# Designing a 65-residue minibinder against a winged helix-turn-helix regulator

The target is a winged helix-turn-helix transcriptional regulator from Puniceicoccales.

Target sequence: MPSDAGLETLPLVPRGRYDLRILKSLRRIIRSVDVYSRRLAHEHGVTVPQLVCLLKLDELGALTLKELSEEVFLSPSTLVGIIDRLEAHGLIARRRSVRDRRKVRLDLTEKGSALVAASPSPLQDGLAQGLEGLPELERATIALSLEKILDLMEGMPAVETHAEAAPILETRPDLKA

Starting binder: DAFEFFLSFLYSLYRVLQAMIDEAEEEIKEDPDNREELEEELSELQDIQEEVQEKIDRLLREAKQ

This is the structural model for those sequences.
């Protein structure tokens, strides 16, 4: 008769064991998303950041550069280059306000919309299909667990410079262009 | 949506990994009885963080192409 080792309800599990298990799982998720995203981008002749921008514009509709920058966590200066290339490929269009020519809205063209319609389905469909095969309680548990992980990541004490929001790493190499 | 949070998620994960690395380095100094296990955990955290950094760097390079 087990004394309680088989119940997974032991009073304490070493903190490093759970933390590391979660991080290893996140690493696997990141690898899967990366592999899928790069295959999809390659099939459509775009880069992954370009694809992300197109998907966000499809989801939210026309956005200003600033709004898109916030949604994809890239600086506006970096995004200008992406937007230039997407426009050159005929996938987005810049529209300037008549009243304020500095206000530029970025919107998908018909070609861009068609690309997006063909693009995200396999990964998202596969996940959705797998989730449909699970009991509702198990689906809810997965969603809640992911939400709790994100809450914990946002609530972790940063180094003593807490003045920044996303993109927090802008003072790091990812902003050096 | 996975695409929509990819870079943001990578940044967040990098920060979490750094905090955990810093904590593990401190615990190694304070708990010699568990040093070998803690050093193994530290090595795994560093491997994951390096992979995350490489993916961030590649995305930023591609964004500038």
């Amino acid at each position: 008769m087990p004394s309680d080792a088989g119940l997974e309800t032991l009073p304490l599990v070493p903190r490093g064991r759970y933390d590391l298990r979660i991080l290893k799982s996140l690493r696997r998720i990141i690898r899967s998303v990366d592999v899928y995203s790069r295959r999809l981008a390659h099939e459509h002749g775009v880069t992954v950041p370009q694809l992300v921008c197109l998907l966000k514009l499809d989801e939210l509709g026309a956005l200003t550069l600033k709004e898109l920058s916030e949604e994809v966590f890239l600086s506006p200066s970096t995004l200008v280059g992406i937007i230039d290339r997407l426009e050159a490929h005929g996938l987005i269009a810049r529209r300037r306000s008549v009243r304020d020519r500095r206000k530029v809205r970025l919107d998908l063209t018909e070609k861009g919309s068609a690309l997006v319609a063909a693009s995200p389905s396999p990964l998202q469909d596969g996940l959705a299909q797998g989730l449909e095969g699970l009991p509702e309680l198990e689906r809810a548990t997965i969603a809640l667990s992911l939400e709790k992980i994100l809450d914990l990541m946002e609530g972790m004490p940063a180094v003593e410079t807490h003045a920044e929001a996303a993109p927090i790493l802008e003072t790091r190499p990812d902003l050096k262009a | 949506d996975a695409f929509e949070f990819f870079l943001s998620f990578l940044y967040s994960l990098y920060r979490v990994l750094q905090a955990m690395i810093d904590e593990a380095e401190e615990e190694i100094k304070e708990d010699p009885d568990n040093r070998e296990e803690l050093e193994e955990e530290l090595s795994e955290l560093q491997d994951i963080q390096e992979e995350v950094q490489e993916k961030i760097d590649r995305l930023l390079r591609e964004a500038k192409q």

All the structures and binding effects described here are computed predictions; none has been measured.

## Phe6→Thr + Glu23→Val + Glu62→Leu + Lys64→Ala

The first round changes the starting design, which serves as the current lead, at two positions in binder helix 1 (Phe6 and Glu23) and two in helix 2 (Glu62 and Lys64). Predicted binding is far weaker, and the starting design stays in place. There, Phe6 packs against target Val33 and Asp34, while Glu62 pairs with target Arg38 and rests on Pro49. Glu23 has no steady partner, and Lys64 only grazes Thr78 and Arg85. The model cannot place the variant reliably, so its new contacts are unknown. One plausible reason is that threonine is too small and polar to replace the phenylalanine, though the four changes can't be separated.

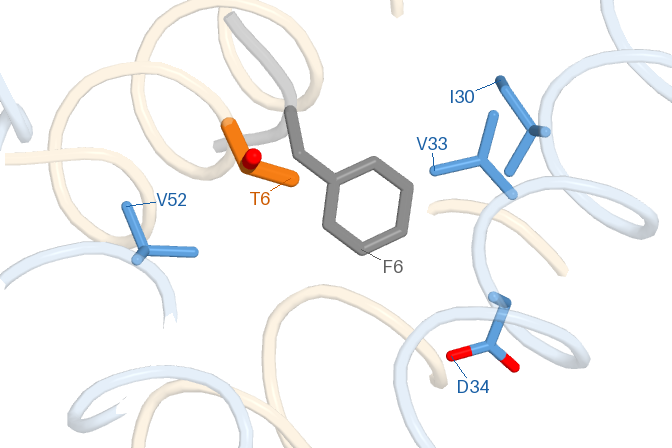
Close-up of Phe6→Thr laid onto the earlier design's pose, with the old side chain gray, the new one orange, and target residues Ile30, Val33, Asp34 and Val52 blue. Here and below, any dashes link polar atoms that lie close in one sampled model; the text follows the consensus of the predictions, so the two can differ.

## Ser8→Asp + Ser12→Asn + Glu44→Gly + Arg58→Ala

This round alters Ser8 and Ser12 on helix 1, and Glu44 and Arg58 on helix 2. The set is predicted to be strongly deleterious, and none of it is kept. In the current lead, Ser8 sits against target Phe73 and Ser12 lightly touches Met153. Glu44 packs on Leu20 and forms a salt bridge with Lys24. Arg58 lies along target Arg38 despite their like charges. No dependable placement emerges for the variant. Glycine has no side chain to answer Lys24, which may account for part of the loss.

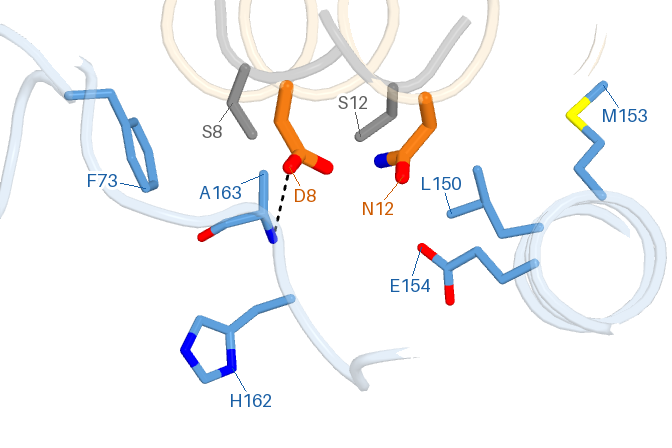
Close-up of Ser8→Asp and Ser12→Asn with target residues Phe73, Leu150, Met153, Glu154, His162 and Ala163.

## Leu60→Glu + Ala63→Leu + Lys64→Asn

Three neighbors near the end of helix 2 change together. The variant ranks far lower than the current lead, which is unchanged. Ala63 was packed against target Pro49 and Leu74, Leu60 made slight contact with Leu74, and Lys64 skimmed Thr78 and Arg85. The modelled complex is too uncertain to show what replaces these contacts. Leucine is bulkier than alanine, so crowding at position 63 is a possible cause, but an acid at position 60 could matter as much.

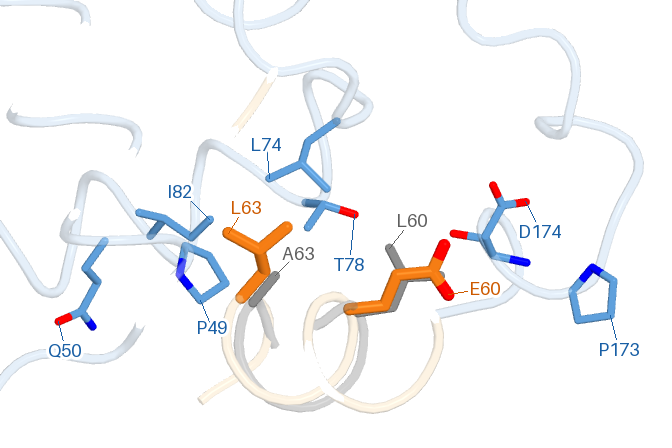
Close-up of Ala63→Leu and Leu60→Glu laid onto the earlier design's pose, with target residues Pro49, Gln50, Leu74, Thr78, Ile82, Pro173 and Asp174.

## Phe9→Met + Glu23→Ser + Leu59→Asp + Leu60→Met

Here the changes fall on Phe9 and Glu23 in helix 1 and on Leu59 and Leu60 in helix 2. The calculation disfavors the combination by a wide margin, so the lead stands. Phe9 is buried among target Leu26, Ile30, Leu150 and Met153, and Leu59 covers Val48 and Pro49. Glu23 touches nothing steadily, and Leu60 meets Leu74 only lightly. The variant has no trustworthy pose. Aspartate in place of a leucine that faces nonpolar residues is a likely burden, although the methionine at position 9 also gives up an aromatic ring.

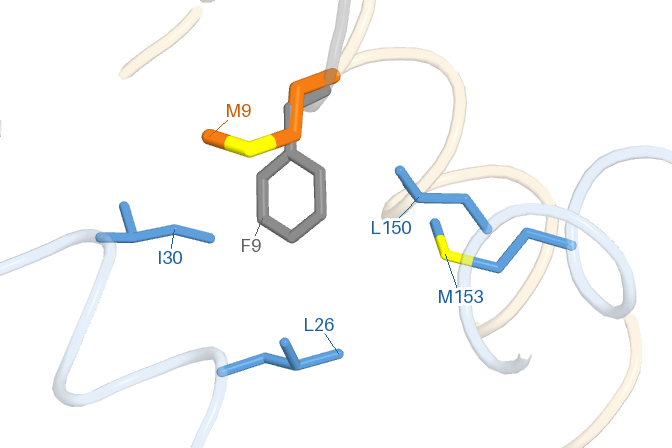
Close-up of Phe9→Met laid onto the earlier design's pose, with target residues Leu26, Ile30, Leu150 and Met153.

## Asp1→Ser + Ser12→Arg + Glu41→Ile

This round touches the binder's first residue, Ser12 on helix 1 and Glu41 on helix 2. Predicted binding is stronger, and all three changes are carried into the current lead. Asp1 had been near target Glu59, an unfavorable pairing of like charges; Ser1 merely brushes it. Arg12 now packs on target Glu154 and forms a salt bridge with it, where serine only grazed Met153. Ile41 packs on Arg17 and Leu20, which the glutamate barely reached. The binder shifts slightly, and Glu44 loses its packing on Leu20. Better charge matching probably helps, but the gain belongs to the set as a whole.

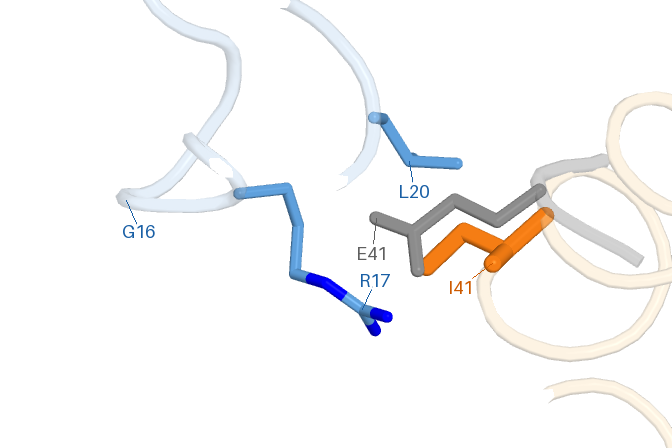
Close-up of Glu41→Ile with target residues Gly16, Arg17 and Leu20.

## Tyr11→Lys + Arg12→Leu + Glu51→Asp

Two adjacent helix 1 residues change along with Glu51 on helix 2. The variant is predicted to bind more weakly, by a clear but not extreme amount, and it is set aside. Lys11 gains packing on target Phe73 and a side-chain hydrogen bond to that residue's backbone. Leu12 packs on Met153, Glu154 and Val159, but the salt bridge to Glu154 is gone. Asp51 keeps its salt bridges with Arg27 and Arg31 while losing its packing on Arg31. Nearby, Phe5 and Phe6 trade some contacts. The lost charge pair at position 12 may outweigh the new contacts.

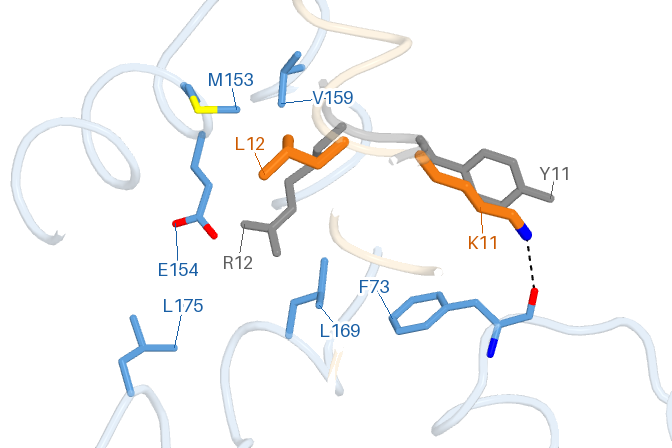
Close-up of Tyr11→Lys and Arg12→Leu with target residues Phe73, Met153, Glu154, Val159, Leu169 and Leu175.

## Ser8→Ala + Arg58→Tyr + Leu59→Asn + Glu62→Met

One helix 1 serine and three helix 2 residues are replaced. The result ranks far below the current lead, which keeps its own residues at all four positions. Ser8 packs on target Phe73, Arg58 on Arg38, and Leu59 on Val48 and Pro49. Glu62 bridges to Arg38 and also touches Pro49. The variant's pose is too unsure to compare contact by contact. Methionine carries no charge to offer Arg38, and asparagine is a polar stand-in for leucine; either could contribute.

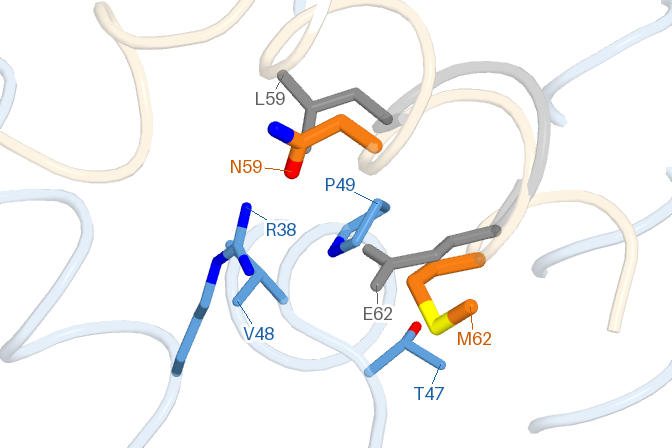
Close-up of Glu62→Met and Leu59→Asn with target residues Arg38, Thr47, Val48 and Pro49.

## Tyr11→Lys + Met20→Tyr + Arg58→Phe

The lysine at position 11 returns, this time with changes at Met20 on helix 1 and Arg58 on helix 2. The calculation strongly disfavors this version, and the lead is retained. Met20 had packed on target Asp19 and Leu23, Arg58 on Arg38, and Tyr11 had only lightly touched Phe73 and Leu175. No reliable arrangement is predicted for the replacements. Tyrosine is bulkier and more rigid than methionine, so it may fit poorly beside Asp19 and Leu23, but the round does not isolate that effect.

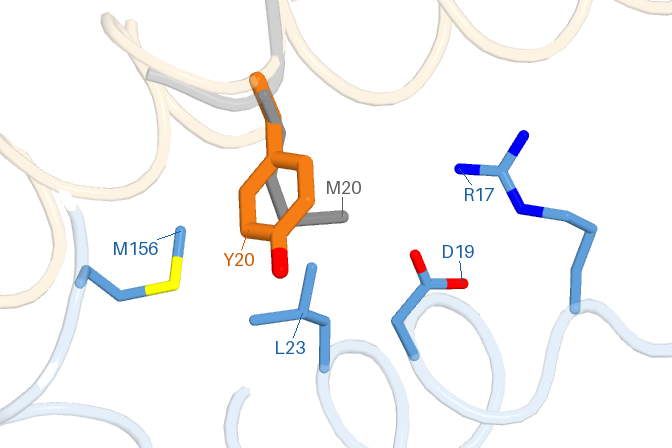
Close-up of Met20→Tyr laid onto the earlier design's pose, with target residues Arg17, Asp19, Leu23 and Met156.

## Phe6→His + Leu7→Ser + Arg12→Glu + Ile56→Val

Three changes line helix 1, and the fourth is on helix 2. Predicted binding falls sharply, and the lead does not move. In that lead, Phe6 packs on target Val52, Leu7 on Phe73 and Leu74, and Arg12 pairs with Glu154. Ile56 has no steady target contact. The variant cannot be placed with confidence. Glutamate at position 12 would swap an attraction to Glu154 for a like charge, while the histidine and serine are more polar than the residues they replace.

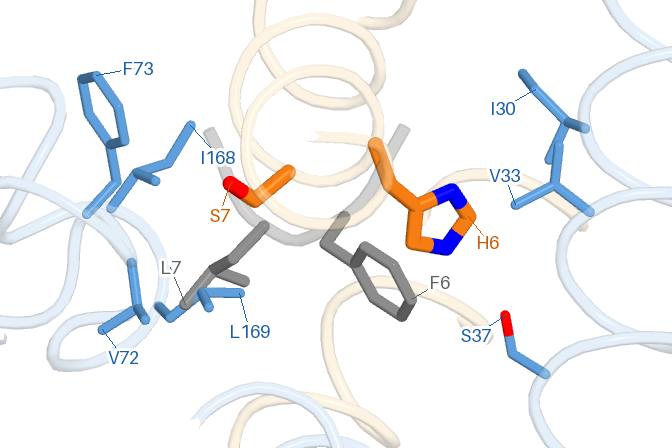
Close-up of Phe6→His and Leu7→Ser with target residues Ile30, Val33, Ser37, Val72, Phe73, Ile168 and Leu169.

## Asp47→Glu + Leu59→Glu + Lys64→Glu

All three helix 2 changes install glutamate. The set is predicted to be highly deleterious and is dropped. Glu47 and Glu64 touch the target as lightly as their predecessors did, at Arg27 and at Thr78 and Arg85. The larger difference is at position 59: leucine's packing on Val48 and Pro49 disappears, and the new acid lies near target Asp34. The pose shifts, with Tyr11 reaching Pro173 and Ala63 reaching Ile82, while Phe5 leaves Ile29. Like charges at Glu59 and Asp34 offer a reasonable partial explanation.

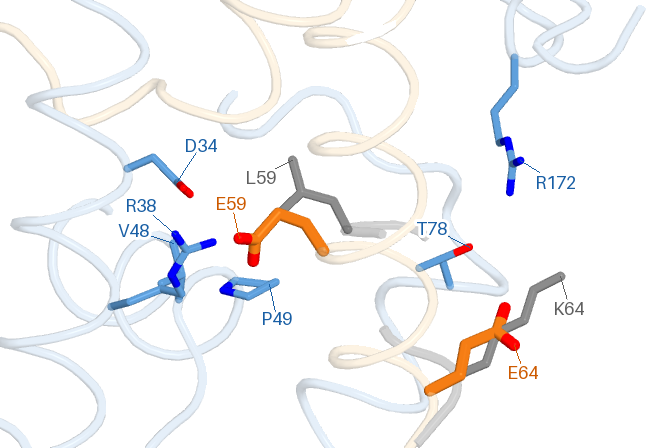
Close-up of Leu59→Glu and Lys64→Glu with target residues Asp34, Arg38, Val48, Pro49, Thr78 and Arg172.

## Tyr11→Phe + Val16→Lys + Lys64→His

Two helix 1 residues and one on helix 2 change. The variant is predicted to bind far more weakly, leaving the lead as it was. Phe11 now packs on target Leu169. Lys16 keeps Met153 but loses Met156, and His64 makes the same faint contacts as the lysine. As the binder moves, Phe6 gains Val33, the backbone of Ala63 gains a hydrogen bond to Arg85, and Ala63 loses Leu74. Phe5 lets go of Ile29 and Val33. A charged lysine suits a methionine-lined spot less well than valine, but these contacts alone don't explain so large a drop.

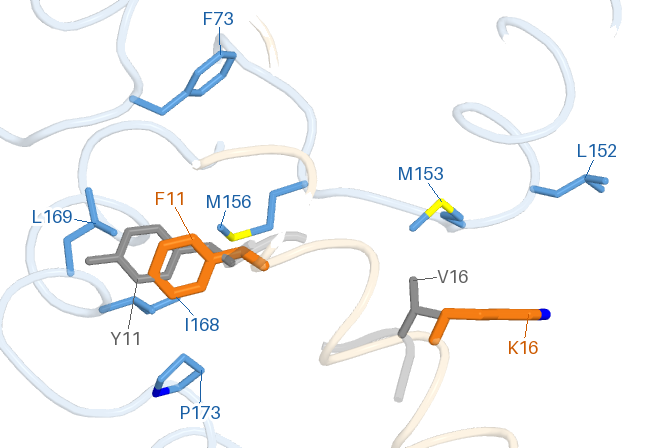
Close-up of Tyr11→Phe and Val16→Lys with target residues Phe73, Leu152, Met153, Met156, Ile168, Leu169 and Pro173.

## Arg12→Ala + Leu17→Asp + Glu51→Tyr + Ile56→Val

This round changes two positions on each helix. It ranks much lower, and the lead keeps its residues. Arg12 forms a salt bridge with target Glu154, Glu51 does the same with Arg27 and Arg31, and Leu17 packs on Leu23. Ile56 again lacks a steady partner. The variant's position on the target is unresolved. Alanine and tyrosine both remove charges that were paired in the lead, which may be costly, and Asp17 adds one beside a nonpolar neighbor.

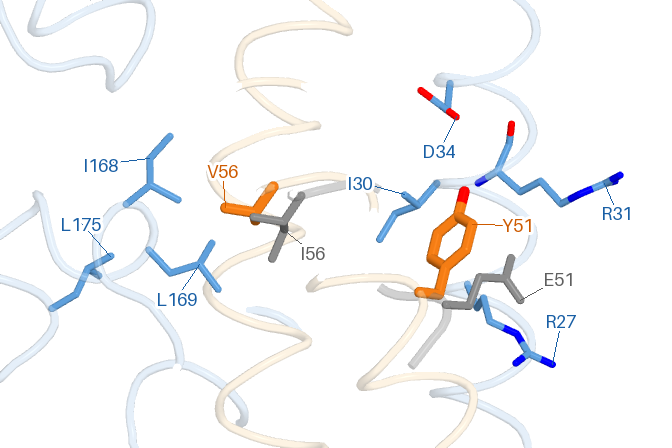
Close-up of Glu51→Tyr and Ile56→Val with target residues Arg27, Ile30, Arg31, Asp34, Ile168, Leu169 and Leu175.

## Phe5→Ala + Tyr14→Lys + Asp47→Ser + Arg58→Leu

The changes run from the loop before helix 1 to the far part of helix 2. The calculation turns heavily against them, and none is adopted. Phe5 packs on target Ile29 and Val33, and Arg58 on Arg38. Tyr14 and Asp47 have only passing contact with Leu175 and Arg27. No firm pose is available for the variant. Alanine is far smaller than phenylalanine and probably fills less of the space beside Ile29 and Val33, but three other changes share the result.

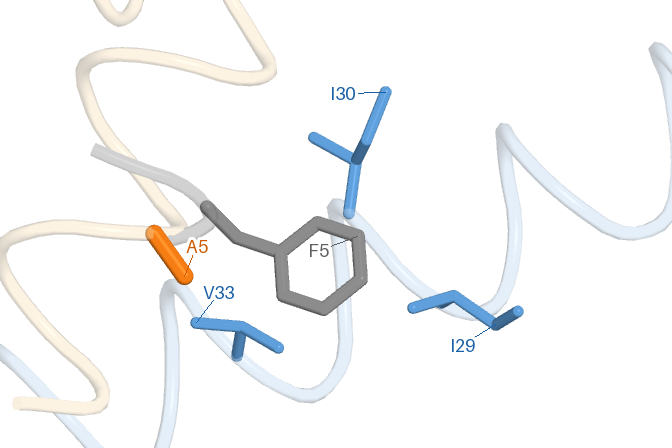
Close-up of Phe5→Ala with target residues Ile29, Ile30 and Val33.

## Phe6→Val + Leu13→Ala + Tyr14→Ile

Three helix 1 side chains are each traded for a smaller one. Predicted binding is much weaker, and the current lead holds. Phe6 packs on target Val52, Leu13 on Met153, and Tyr14 just reaches Leu175. The model gives no settled view of the new contacts. All three replacements are nonpolar, so lost bulk, rather than added polarity, is the simplest inference.

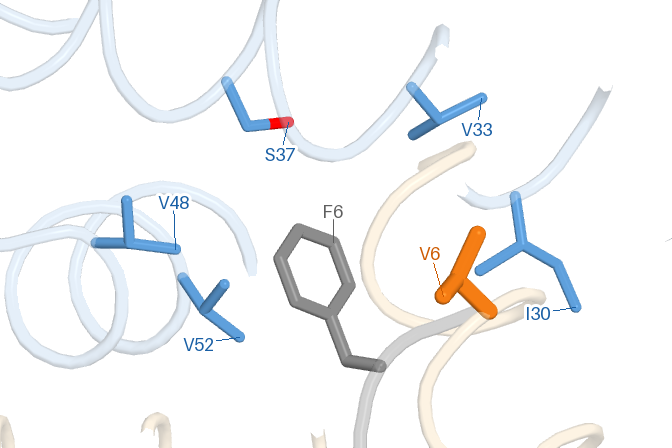
Close-up of Phe6→Val with target residues Ile30, Val33, Ser37, Val48 and Val52.

## Phe6→Arg + Tyr11→His + Leu17→Gln

Helix 1 is changed again, now with three more polar side chains. This combination is predicted to be severely deleterious and goes no further. In the lead, Phe6 meets target Val52, Leu17 packs on Leu23, and Tyr11 makes slight contact with Phe73 and Leu175. The variant's pose remains uncertain. Arginine and glutamine are poor matches for valine and leucine neighbors, a likely but unisolated cause.

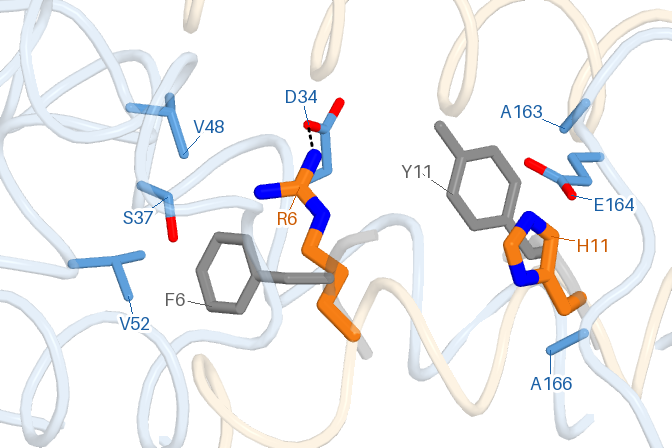
Close-up of Phe6→Arg and Tyr11→His with target residues Asp34, Ser37, Val48, Val52, Ala163, Glu164 and Ala166.

## Glu4→Met + Leu13→Phe + Glu23→Gln + Leu38→Asn

One loop residue, two helix 1 residues and one helix 2 residue change. The variant ranks higher, a plain gain, and all four changes enter the current lead. Leu13 had packed only on target Met153; Phe13 packs on Leu23, Leu26, Ile30 and Met153. The other three positions have no steady target contact before or after. The pose shifts, and Phe5 loses Ile29 and Val33. The larger aromatic ring at position 13 is the most visible source of improvement, though the other changes could contribute in ways the contacts don't show.

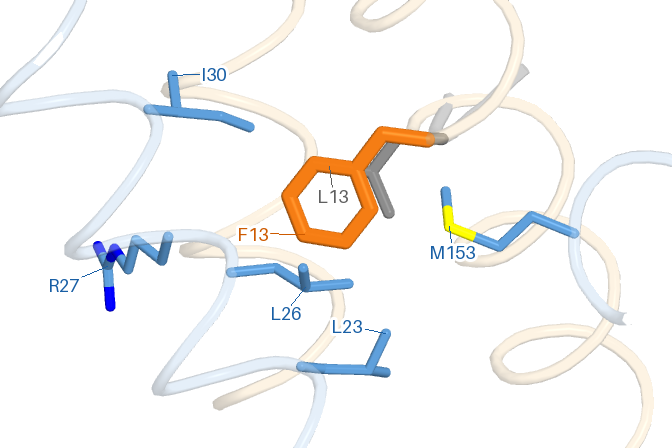
Close-up of Leu13→Phe with target residues Leu23, Leu26, Arg27, Ile30 and Met153.

## Glu27→Phe + Asn34→Tyr + Glu62→Gln

The changes fall on helix 1, the loop between the helices, and helix 2. Predicted binding is far weaker, so the lead is kept. Phe27 and Tyr34 make no steady target contact, like the residues they replace. Gln62 still packs on target Pro49 and adds Thr47, but the salt bridge to Arg38 is lost. Elsewhere, Arg58 gains a salt bridge with Asp34 and Ala63 loses Leu74. Losing the charge that answered Arg38 is a probable factor, though it may not cover the whole drop.

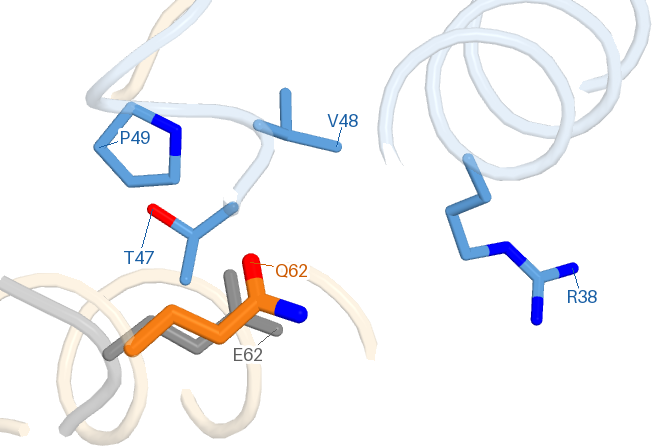
Close-up of Glu62→Gln with target residues Arg38, Thr47, Val48 and Pro49.

## Phe3→Leu + Glu37→Pro + Glu51→Asn

This round changes a loop residue and two positions on helix 2. It is predicted to bind much more weakly and is not adopted. Leu3 actually packs more widely than the phenylalanine, on target Tyr36, Ser37, Leu51 and Leu55. Pro37, however, loses contact with Pro14, and Asn51 barely touches Arg27 where Glu51 held salt bridges with Arg27 and Arg31. Lys55 also loses its salt bridge with Asp34. The lost charge pairing is a likely contributor; proline, which often disturbs helices, may be another.

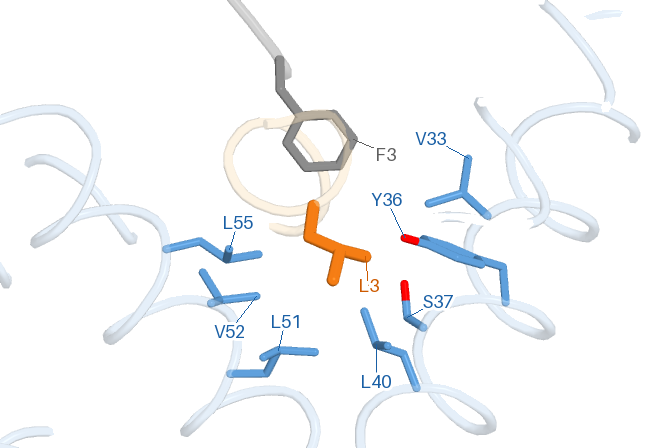
Close-up of Phe3→Leu, the old binder laid onto the new pose, with target residues Val33, Tyr36, Ser37, Leu40, Leu51, Val52 and Leu55.

## The overall best design

The best design combines Asp1→Ser + Ser12→Arg + Glu41→Ile with Glu4→Met + Leu13→Phe + Glu23→Gln + Leu38→Asn. It is predicted to bind far more tightly than the starting design.

Final binder: SAFMFFLSFLYRFYRVLQAMIDQAEEEIKEDPDNREENEEILSELQDIQEEVQEKIDRLLREAKQ

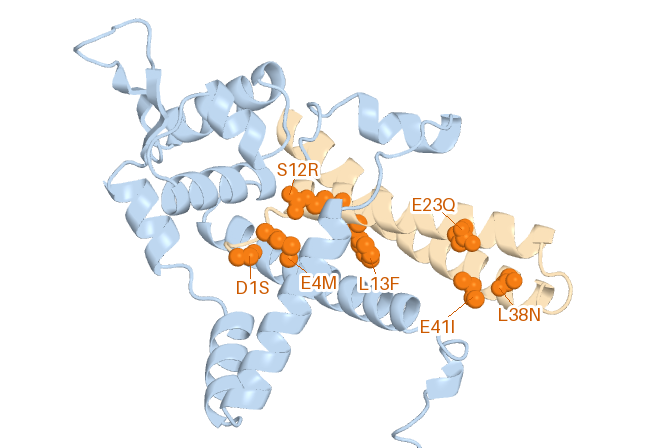
The whole final complex, with the target pale blue, the binder pale orange, and the side chains that differ from the start shown as orange spheres.

## What this target wants from a binder

The predictions favor a nonpolar face on binder helix 1. Phe6, Leu7, Phe9, Leu10, Phe13, Val16 and Met20 carry it, meeting target residues that include Leu23, Ile30, Val33, Phe73 and Met153. Bulk seems to matter: phenylalanine at position 13 appears in a favored set and alanine in a disfavored one, while threonine, histidine, valine and arginine at position 6 all appear in losing sets.

Charge should be matched around that face. Arg12 suits target Glu154; leucine, glutamate and alanine there all came with weaker predictions. On helix 2, acids at positions 44, 51 and 62 answer Lys24, Arg27, Arg31 and Arg38, and Lys55 answers Asp34. Even aspartate at position 51, which keeps the salt bridges, came in a weaker set.

Leu59 is best kept nonpolar against Val48 and Pro49, since aspartate, asparagine and glutamate all accompanied large losses. Arg58 is less easily explained: it sits near target Arg38, yet every set that replaced it fared far worse.

What to avoid, then, is polar or shrunken side chains on the nonpolar face, acids near Glu154 or Asp34, and the loss of helix 2's acids. Because every round combined several changes, these remain leanings of the predictions, not proven effects of single residues.